User: What surface of the target does the binder cover? The target is a bacterial DUF1906 domain-containing protein, and the binder is a 77-residue minibinder.

Target: MAAHGWNLLDVSSQSSADQLPGQTRGIMYVGDYDNSTCDWGVSDLALTAQVAAMAGDPKVAGYYFSDEPDPYACPSAPPQHRARSRLIHSLDPGKMTVMTMDSNSAQASLDQIPLWVGAADYVGLDPYPCYQNAPCNFAWIDAIIEAADRAGLSYWGVVQAFADATWRWPTAREERHMLCQWATSRESGYVVFSWTWAGQSLSNQSRLLRVLTHFNEGSAAKCRRHPR

Starting binder: MSRRDYPAVLFNAELDPDYEAFLAYVDLETGERVLVKAREVDPAAIFTNPRYRVVRREFFRLEDGRWVRLKPRGRAL

Structure prediction before any mutation:
Amino acid sequence: MAAHGWNLLDVSSQSSADQLPGQTRGIMYVGDYDNSTCDWGVSDLALTAQVAAMAGDPKVAGYYFSDEPDPYACPSAPPQHRARSRLIHSLDPGKMTVMTMDSNSAQASLDQIPLWVGAADYVGLDPYPCYQNAPCNFAWIDAIIEAADRAGLSYWGVVQAFADATWRWPTAREERHMLCQWATSRESGYVVFSWTWAGQSLSNQSRLLRVLTHFNEGSAAKCRRHPR
Amino acid sequence: MSRRDYPAVLFNAELDPDYEAFLAYVDLETGERVLVKAREVDPAAIFTNPRYRVVRREFFRLEDGRWVRLKPRGRAL
């Protein structure tokens, strides 16, 4: 994984972060928001203990604390996220807070974007375009970017590098296309989902892995040849 | 200018390959909440249609005649 130029990996323990090779650092999973209870799965007390134990560790670059919270079922979720992000910052100053928001639910995704402004240092946007048995819907990525920029959101673009019952593997050309859509946006970074998923691995997708490796090595200049 | 300090993040979600994925969504015209097996629908027809709001993908494994919810580690969607 490190040989391909990713500088951050998700991790679930401080031990795993500390074992990362070279300059690679961890984004620490610290639980999730529960849409069924409209509350955190990990209490503020438990979170405090977890983050305080890791505070100042140079191998922990930041904290991932929420995956696609539902602001329609849970209208309190945006202020809850702003509060948890502030708590993490108070415990480990200088570290990033990261969440993702649902970017795949048509108008409901576009409408919720302004709610997440300030909810984390970076909001992952995951408008995966390549559904099974369909051409990739690249225009959807553009629609999400436009709405995020209008709202003033600080975001990371999440690219599709997996397959399951819903989404298919992108081709190498399709992967380059979506990488370039994000690279020419105002993104603050990008995320690849995923090294493994649903019994498959990106490690067995040599053409995609080559595209991603070249991108990580600074190939974004080619993207500017195809503006808009 | 080098993009080496640019966050280039790789996620590795762990999902047991012996799973069944369900798609939970709301039909905004009727208010009906629907739960279906993801493999039994055309996902593009649901995800891209503004008539629907996809609530969450849910993952289950059948154990001893009961569906047990799985929670993939890391990013699930």

Advisor: It covers a set of strands and the loops around them. The binder's first strand, residues 8 to 11, pairs its backbone with two target stretches, L8 to D10 and Y190 to W195. The binder's next loop follows target T196 to G199, its helix rests against target Y131, T166 and W167, and its fourth strand brings arginines to target D70 and D164. All structures and binding effects here come from computation, with nothing measured.

User: What does the first step, D16→P + K71→R, do?

Advisor: It is predicted to improve binding and becomes the running best. Neither original loop residue has a steady target contact, and R71 has none either. P16 brushes target A198 and G199, while binder L15 gains a backbone hydrogen bond with target A198. Proline may steady this loop, though the two mutations cannot be credited separately.

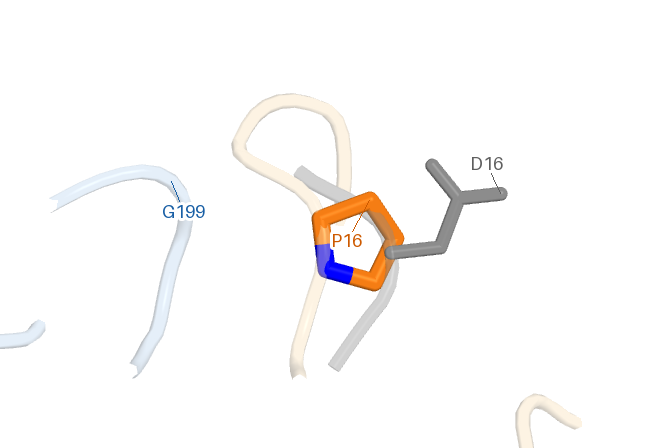
D16→P near target G199, with the old side chain in gray, the new one in orange and target residues in blue. In every panel, a dashed line is a polar contact in that particular model; the description keeps to bonds found in a majority of the models.

User: What about V9→L + N12→G?

Advisor: The predicted effect is neutral, so the running best stays. Leucine at strand position 9 keeps the backbone pairing and reaches target L9 and I27, but no longer packs against Y190. Glycine at loop position 12 keeps a backbone bond to target D10 while giving up asparagine's contacts with W195 and T196. Either both mutations are tolerated or their effects cancel.

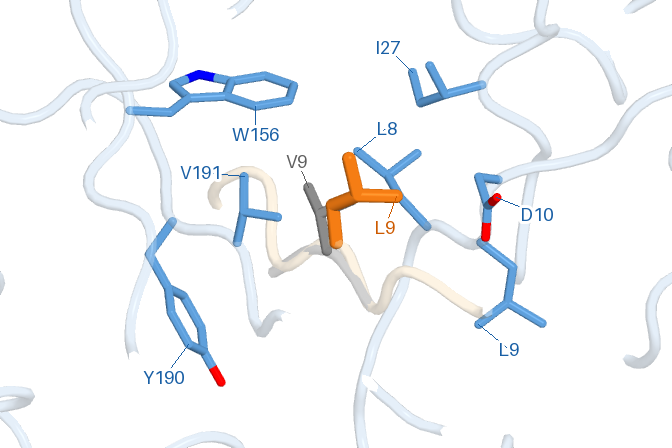
V9→L among target L8, L9, I27, W156, Y190 and V191.

User: And R53→L + A76→H?

Advisor: This pair is predicted to be very harmful and is dropped. Binder R53, on the fourth strand, forms a salt bridge with target D70 and lies against Y72 and A108, whereas leucine only grazes S105 and A108. In the tail, histidine loses alanine's packing against target W197 and makes only faint contacts. The lost charge pair is a plausible cause, but histidine may share the blame.

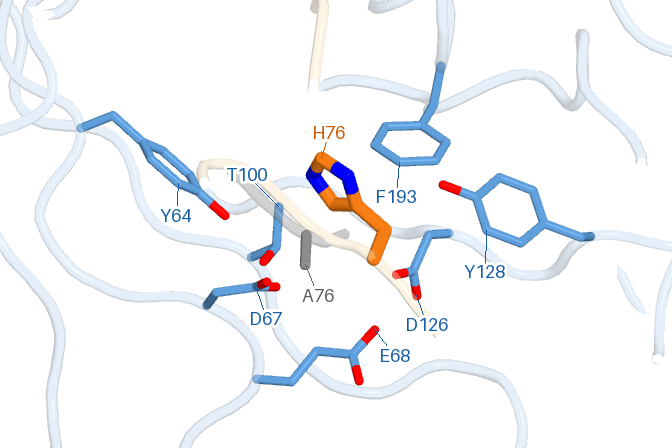
A76→H near target E68, D126 and F193, with the old binder laid onto the new pose.

User: How does R3→Q + E14→H fare?

Advisor: It leaves predicted binding about the same and is not kept. Near the binder's N-terminus, glutamine loosens the contact that arginine makes with target N216. Binder H14 forms a hydrogen bond to target T196, which glutamate only skims. These small loop changes bring no net gain.

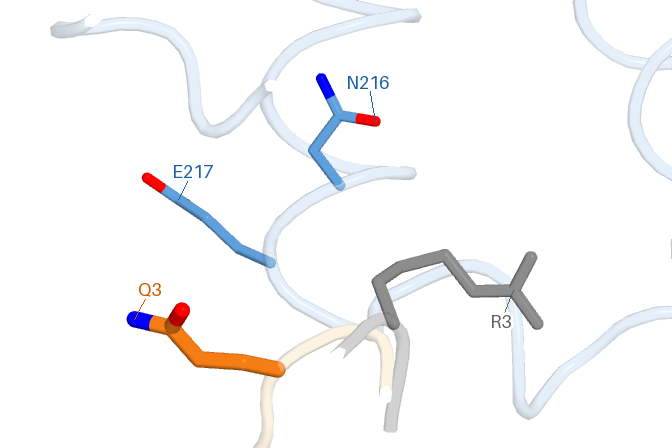
R3→Q beside target N216 and E217, with the old binder laid onto the new pose.

User: What happens with A13→G?

Advisor: It is computed to be favorable and joins the running best. Just past the first strand, alanine packs against target F193 and W197. Glycine gives that up, but keeps the bond to target S194 and bonds backbone to backbone with T196, as binder E14 now does too. Binder R73 also gains a salt bridge with target D10. Glycine's freedom probably lets the loop fit the target backbone more closely.

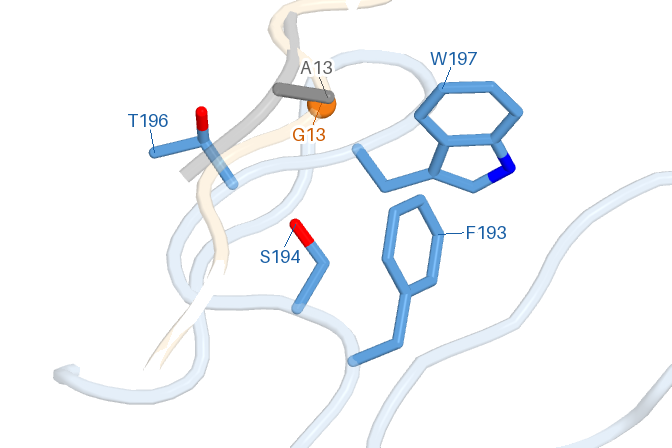
A13→G beside target F193, S194, T196 and W197.

User: What comes of A38→Q + R57→D?

Advisor: The result is a poorer predicted binder, and it is set aside. Binder R57, on the fourth strand, has a salt bridge with target D164, a hydrogen bond to T166 and packing against W167. Aspartate retains only a trace of the W167 contact and puts a negative charge in an acidic neighborhood. That may outweigh the new hydrogen bond from binder loop residue Q38 to target T166.

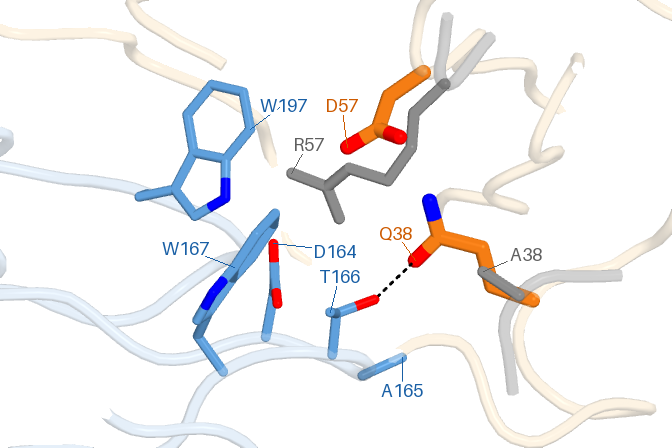
A38→Q + R57→D near target D164, T166 and W167.

User: And R57→I + E58→Y + L77→R?

Advisor: This step is predicted to be helpful, and all three mutations are carried forward. Isoleucine keeps the packing against target W167 without the D164 salt bridge, so that bridge appears dispensable in this combination. Position 58 has no steady target contact before or after. At the binder's C-terminus, leucine already touches target E68, but arginine forms a salt bridge with it and also reaches W167. A positive charge plausibly suits this acidic loop, although no mutation is isolated.

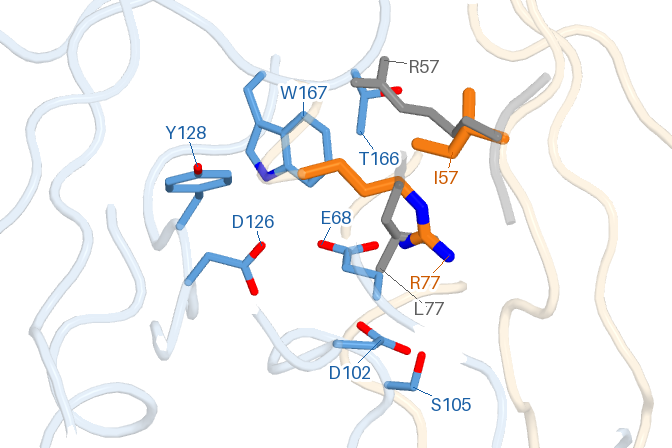
R57→I + L77→R near target E68, T166 and W167.

User: Does L23→V + R56→Q matter?

Advisor: It is predicted to be harmless but no better, so the running best stands. Shortening binder L23, on the second strand, removes a faint contact with target T166. Position 56, on the fourth strand, only grazes target N35 with either side chain, so little seems to be at stake.

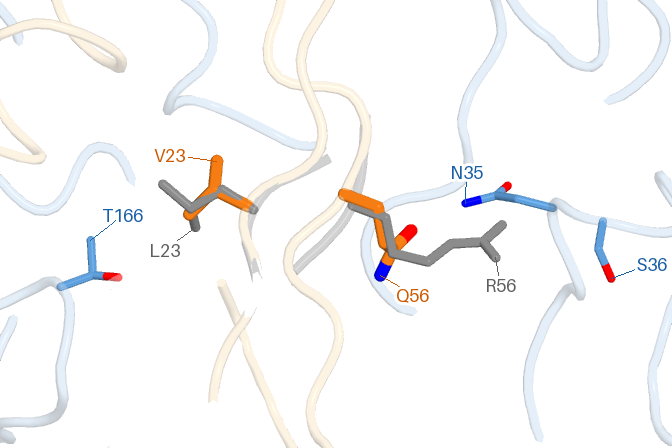
L23→V + R56→Q near target N35, S36 and T166.

User: What does L15→F do?

Advisor: It is predicted to impair binding, and leucine stays. Both side chains lie against target W197 and A198, with the same backbone bonds to A198 and G199. Nearby, binder F59 loses its packing against W197, and bonding to target T196 shifts partly from binder G13 to E14. The larger ring may disturb its neighbors, though the contacts at position 15 itself do not explain the decline.

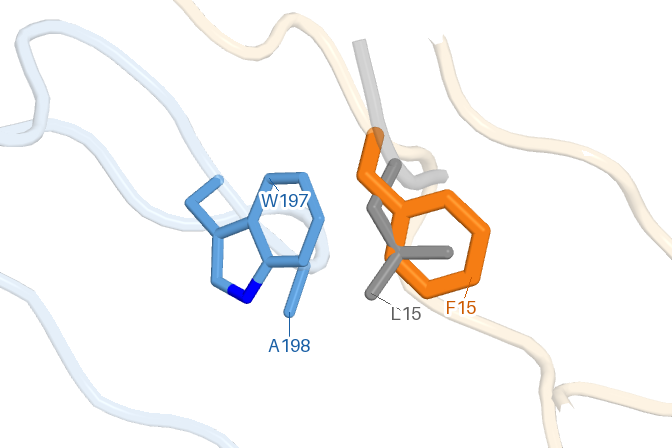
L15→F against target W197 and A198.

User: How about L10→F + N12→A?

Advisor: The predicted effect is negative, and neither mutation is kept. Binder L10 sits among target M1, W6, L9, V192 and W195. Phenylalanine loses L9 and reaches S194 and L202, while neighboring binder F11 loses its backbone bonds to target S194 and W195. Alanine at 12 sheds the same contacts as glycine does in the earlier neutral pair. That makes strand distortion by the bulky ring the likelier explanation, without proving it.

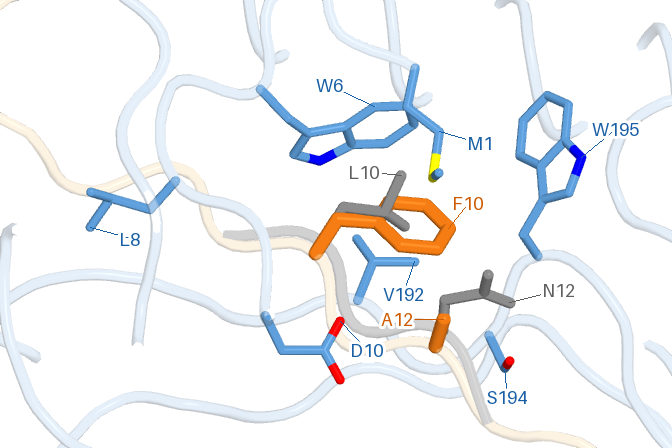
L10→F + N12→A among target M1, W6, D10, V192 and W195.

User: What about A8→V?

Advisor: Predicted binding is essentially unchanged, so alanine remains. At the start of the binder's first strand, valine preserves the backbone pairing and the packing against target W6 and Y190, and adds contact with N7 and N216. There seems to be room for it, but no reward.

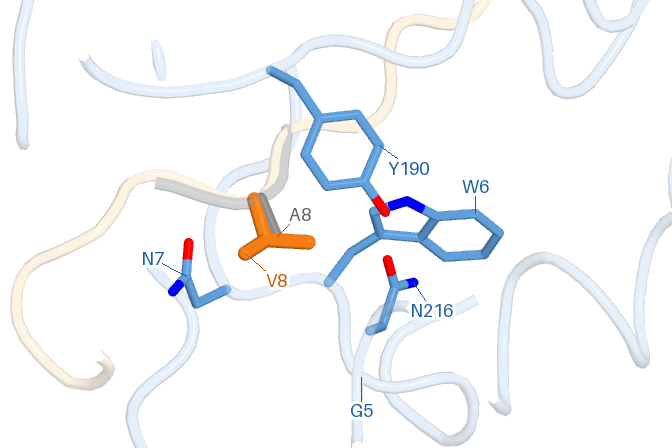
A8→V near target W6, N7, Y190 and N216.

User: And R75→K?

Advisor: It is computed to be neutral and is not adopted. In the running best, this tail arginine only skims target Y64, D67, T100 and F193. Lysine retains the positive charge, packs against target W197 and bonds through its backbone to D67, apparently an even exchange.

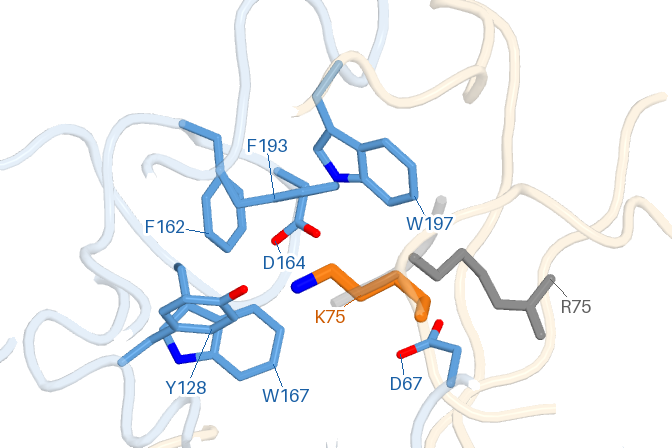
R75→K near target D67, F193 and W197.

User: What is the effect of L10→G + L15→E + A76→P?

Advisor: The design is a much poorer predicted binder and is discarded. Glycine at 10 keeps the backbone pairing but loses all of leucine's hydrophobic packing. Glutamate at 15 still touches target W197 and A198, but brings a charge to a nonpolar contact and loses leucine's backbone pairing. Proline at 76 meets target F193 and loses the backbone bond to Y128. Binder P17 and Y19 also slip from target G199 and A165, respectively. Any of the three mutations could contribute.

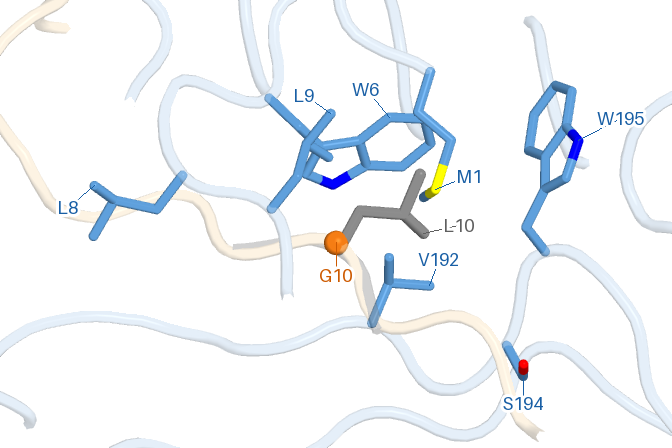
L10→G among target M1, W6, L9, V192 and W195.

User: How does A8→T + A76→I turn out?

Advisor: It makes no real difference to predicted binding, and the running best holds. Threonine adds hydrogen bonds to target G5 and N7. Isoleucine keeps the backbone bond to target Y128 and settles against T100, D126, V158 and F193. Both appear to fit, yet extra contacts need not mean a better prediction.

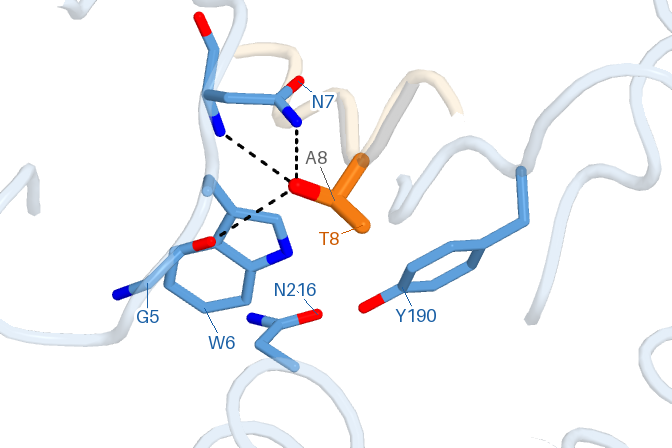
A8→T near target G5, W6, N7 and Y190.

User: What about A21→E + A38→Y + R75→W?

Advisor: These are computed to be strongly unfavorable and are left behind. On the second strand, alanine at 21 lightly touches target A165, whereas glutamate sits near the like charge of D164. Tyrosine at 38 packs against target T166 and bonds to it, but binder P43 loses T166 and Y19 loses A165. Tryptophan at 75 packs against target D10, Y64 and F193 at the cost of a positive charge. Repulsion and crowding are both plausible, and this step cannot separate them.

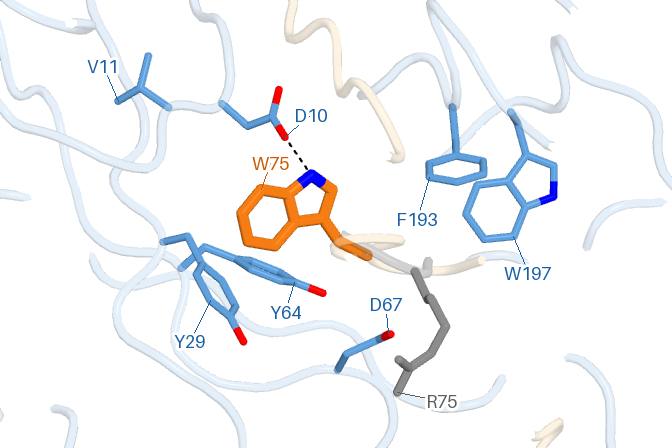
R75→W among target D10, Y64, D67 and F193.

User: Does D42→S change anything?

Advisor: Its predicted effect is negligible, and it is not retained. Just before the binder's helix, aspartate only brushes target Q132, and serine has no steady target contact. The position seems peripheral.

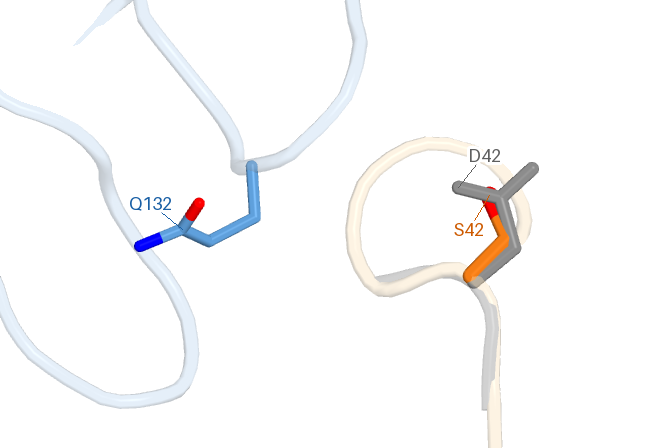
D42→S near target Q132.

User: And A8→L?

Advisor: It is predicted to be harmless, with no gain, so alanine stays. Like valine, leucine adds contact with target N7 and N216 while preserving the backbone pairing. That pairing, shared by every variant at position 8, probably matters more than the side chain.

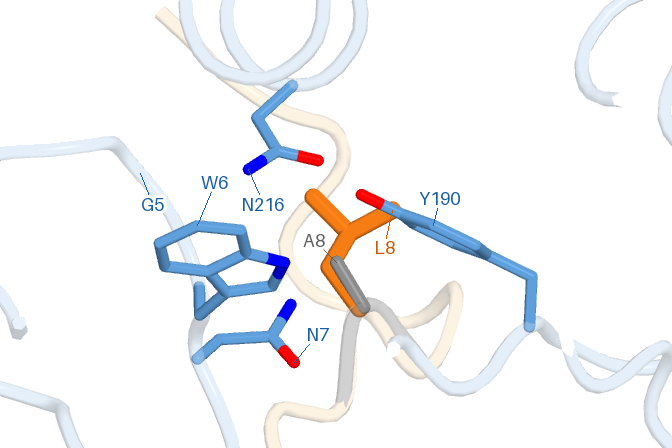
A8→L near target W6, N7, Y190 and N216.

User: Which design is best overall?

Advisor: The one carrying A13→G + D16→P + R57→I + E58→Y + K71→R + L77→R. It is a far better predicted binder than the start, and its interface is modelled with confidence.

Final binder: MSRRDYPAVLFNGELPPDYEAFLAYVDLETGERVLVKAREVDPAAIFTNPRYRVVRIYFFRLEDGRWVRLRPRGRAR

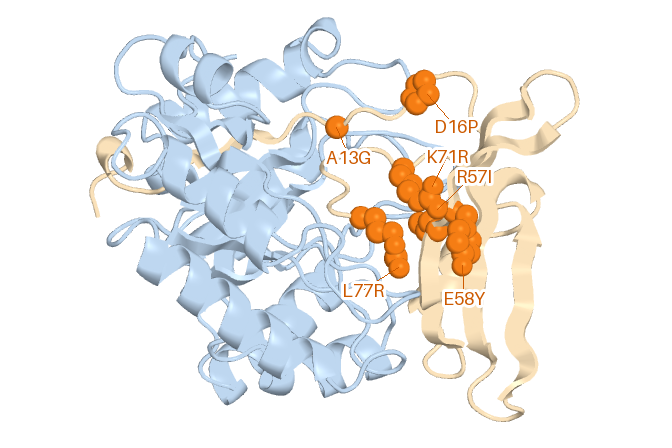
The whole final complex, with the target in pale blue, the binder in pale orange and side chains that differ from the start as orange spheres.

User: What does this target want from a binder?

Advisor: The predictions favor a strand at binder positions 8 to 11 that pairs with the target backbone, with a medium hydrophobic side chain at 9, leucine at 10 and F11 against target Y64 and F193. Position 8 accepts several side chains. In the following loop they favor glycine at 13 and leucine over phenylalanine at 15, both supported by single mutations.

Evidence elsewhere comes from combined mutations or contacts alone. The best design has proline at 16, arginines at 53 and 77 facing target D70 and E68, and I57 and the unmutated F47 against target W167. The predictions argue for caution with acidic residues near target D164, with stripping or enlarging the side chain at 10, with histidine or proline at 76, and with bulky rings at 38 and 75.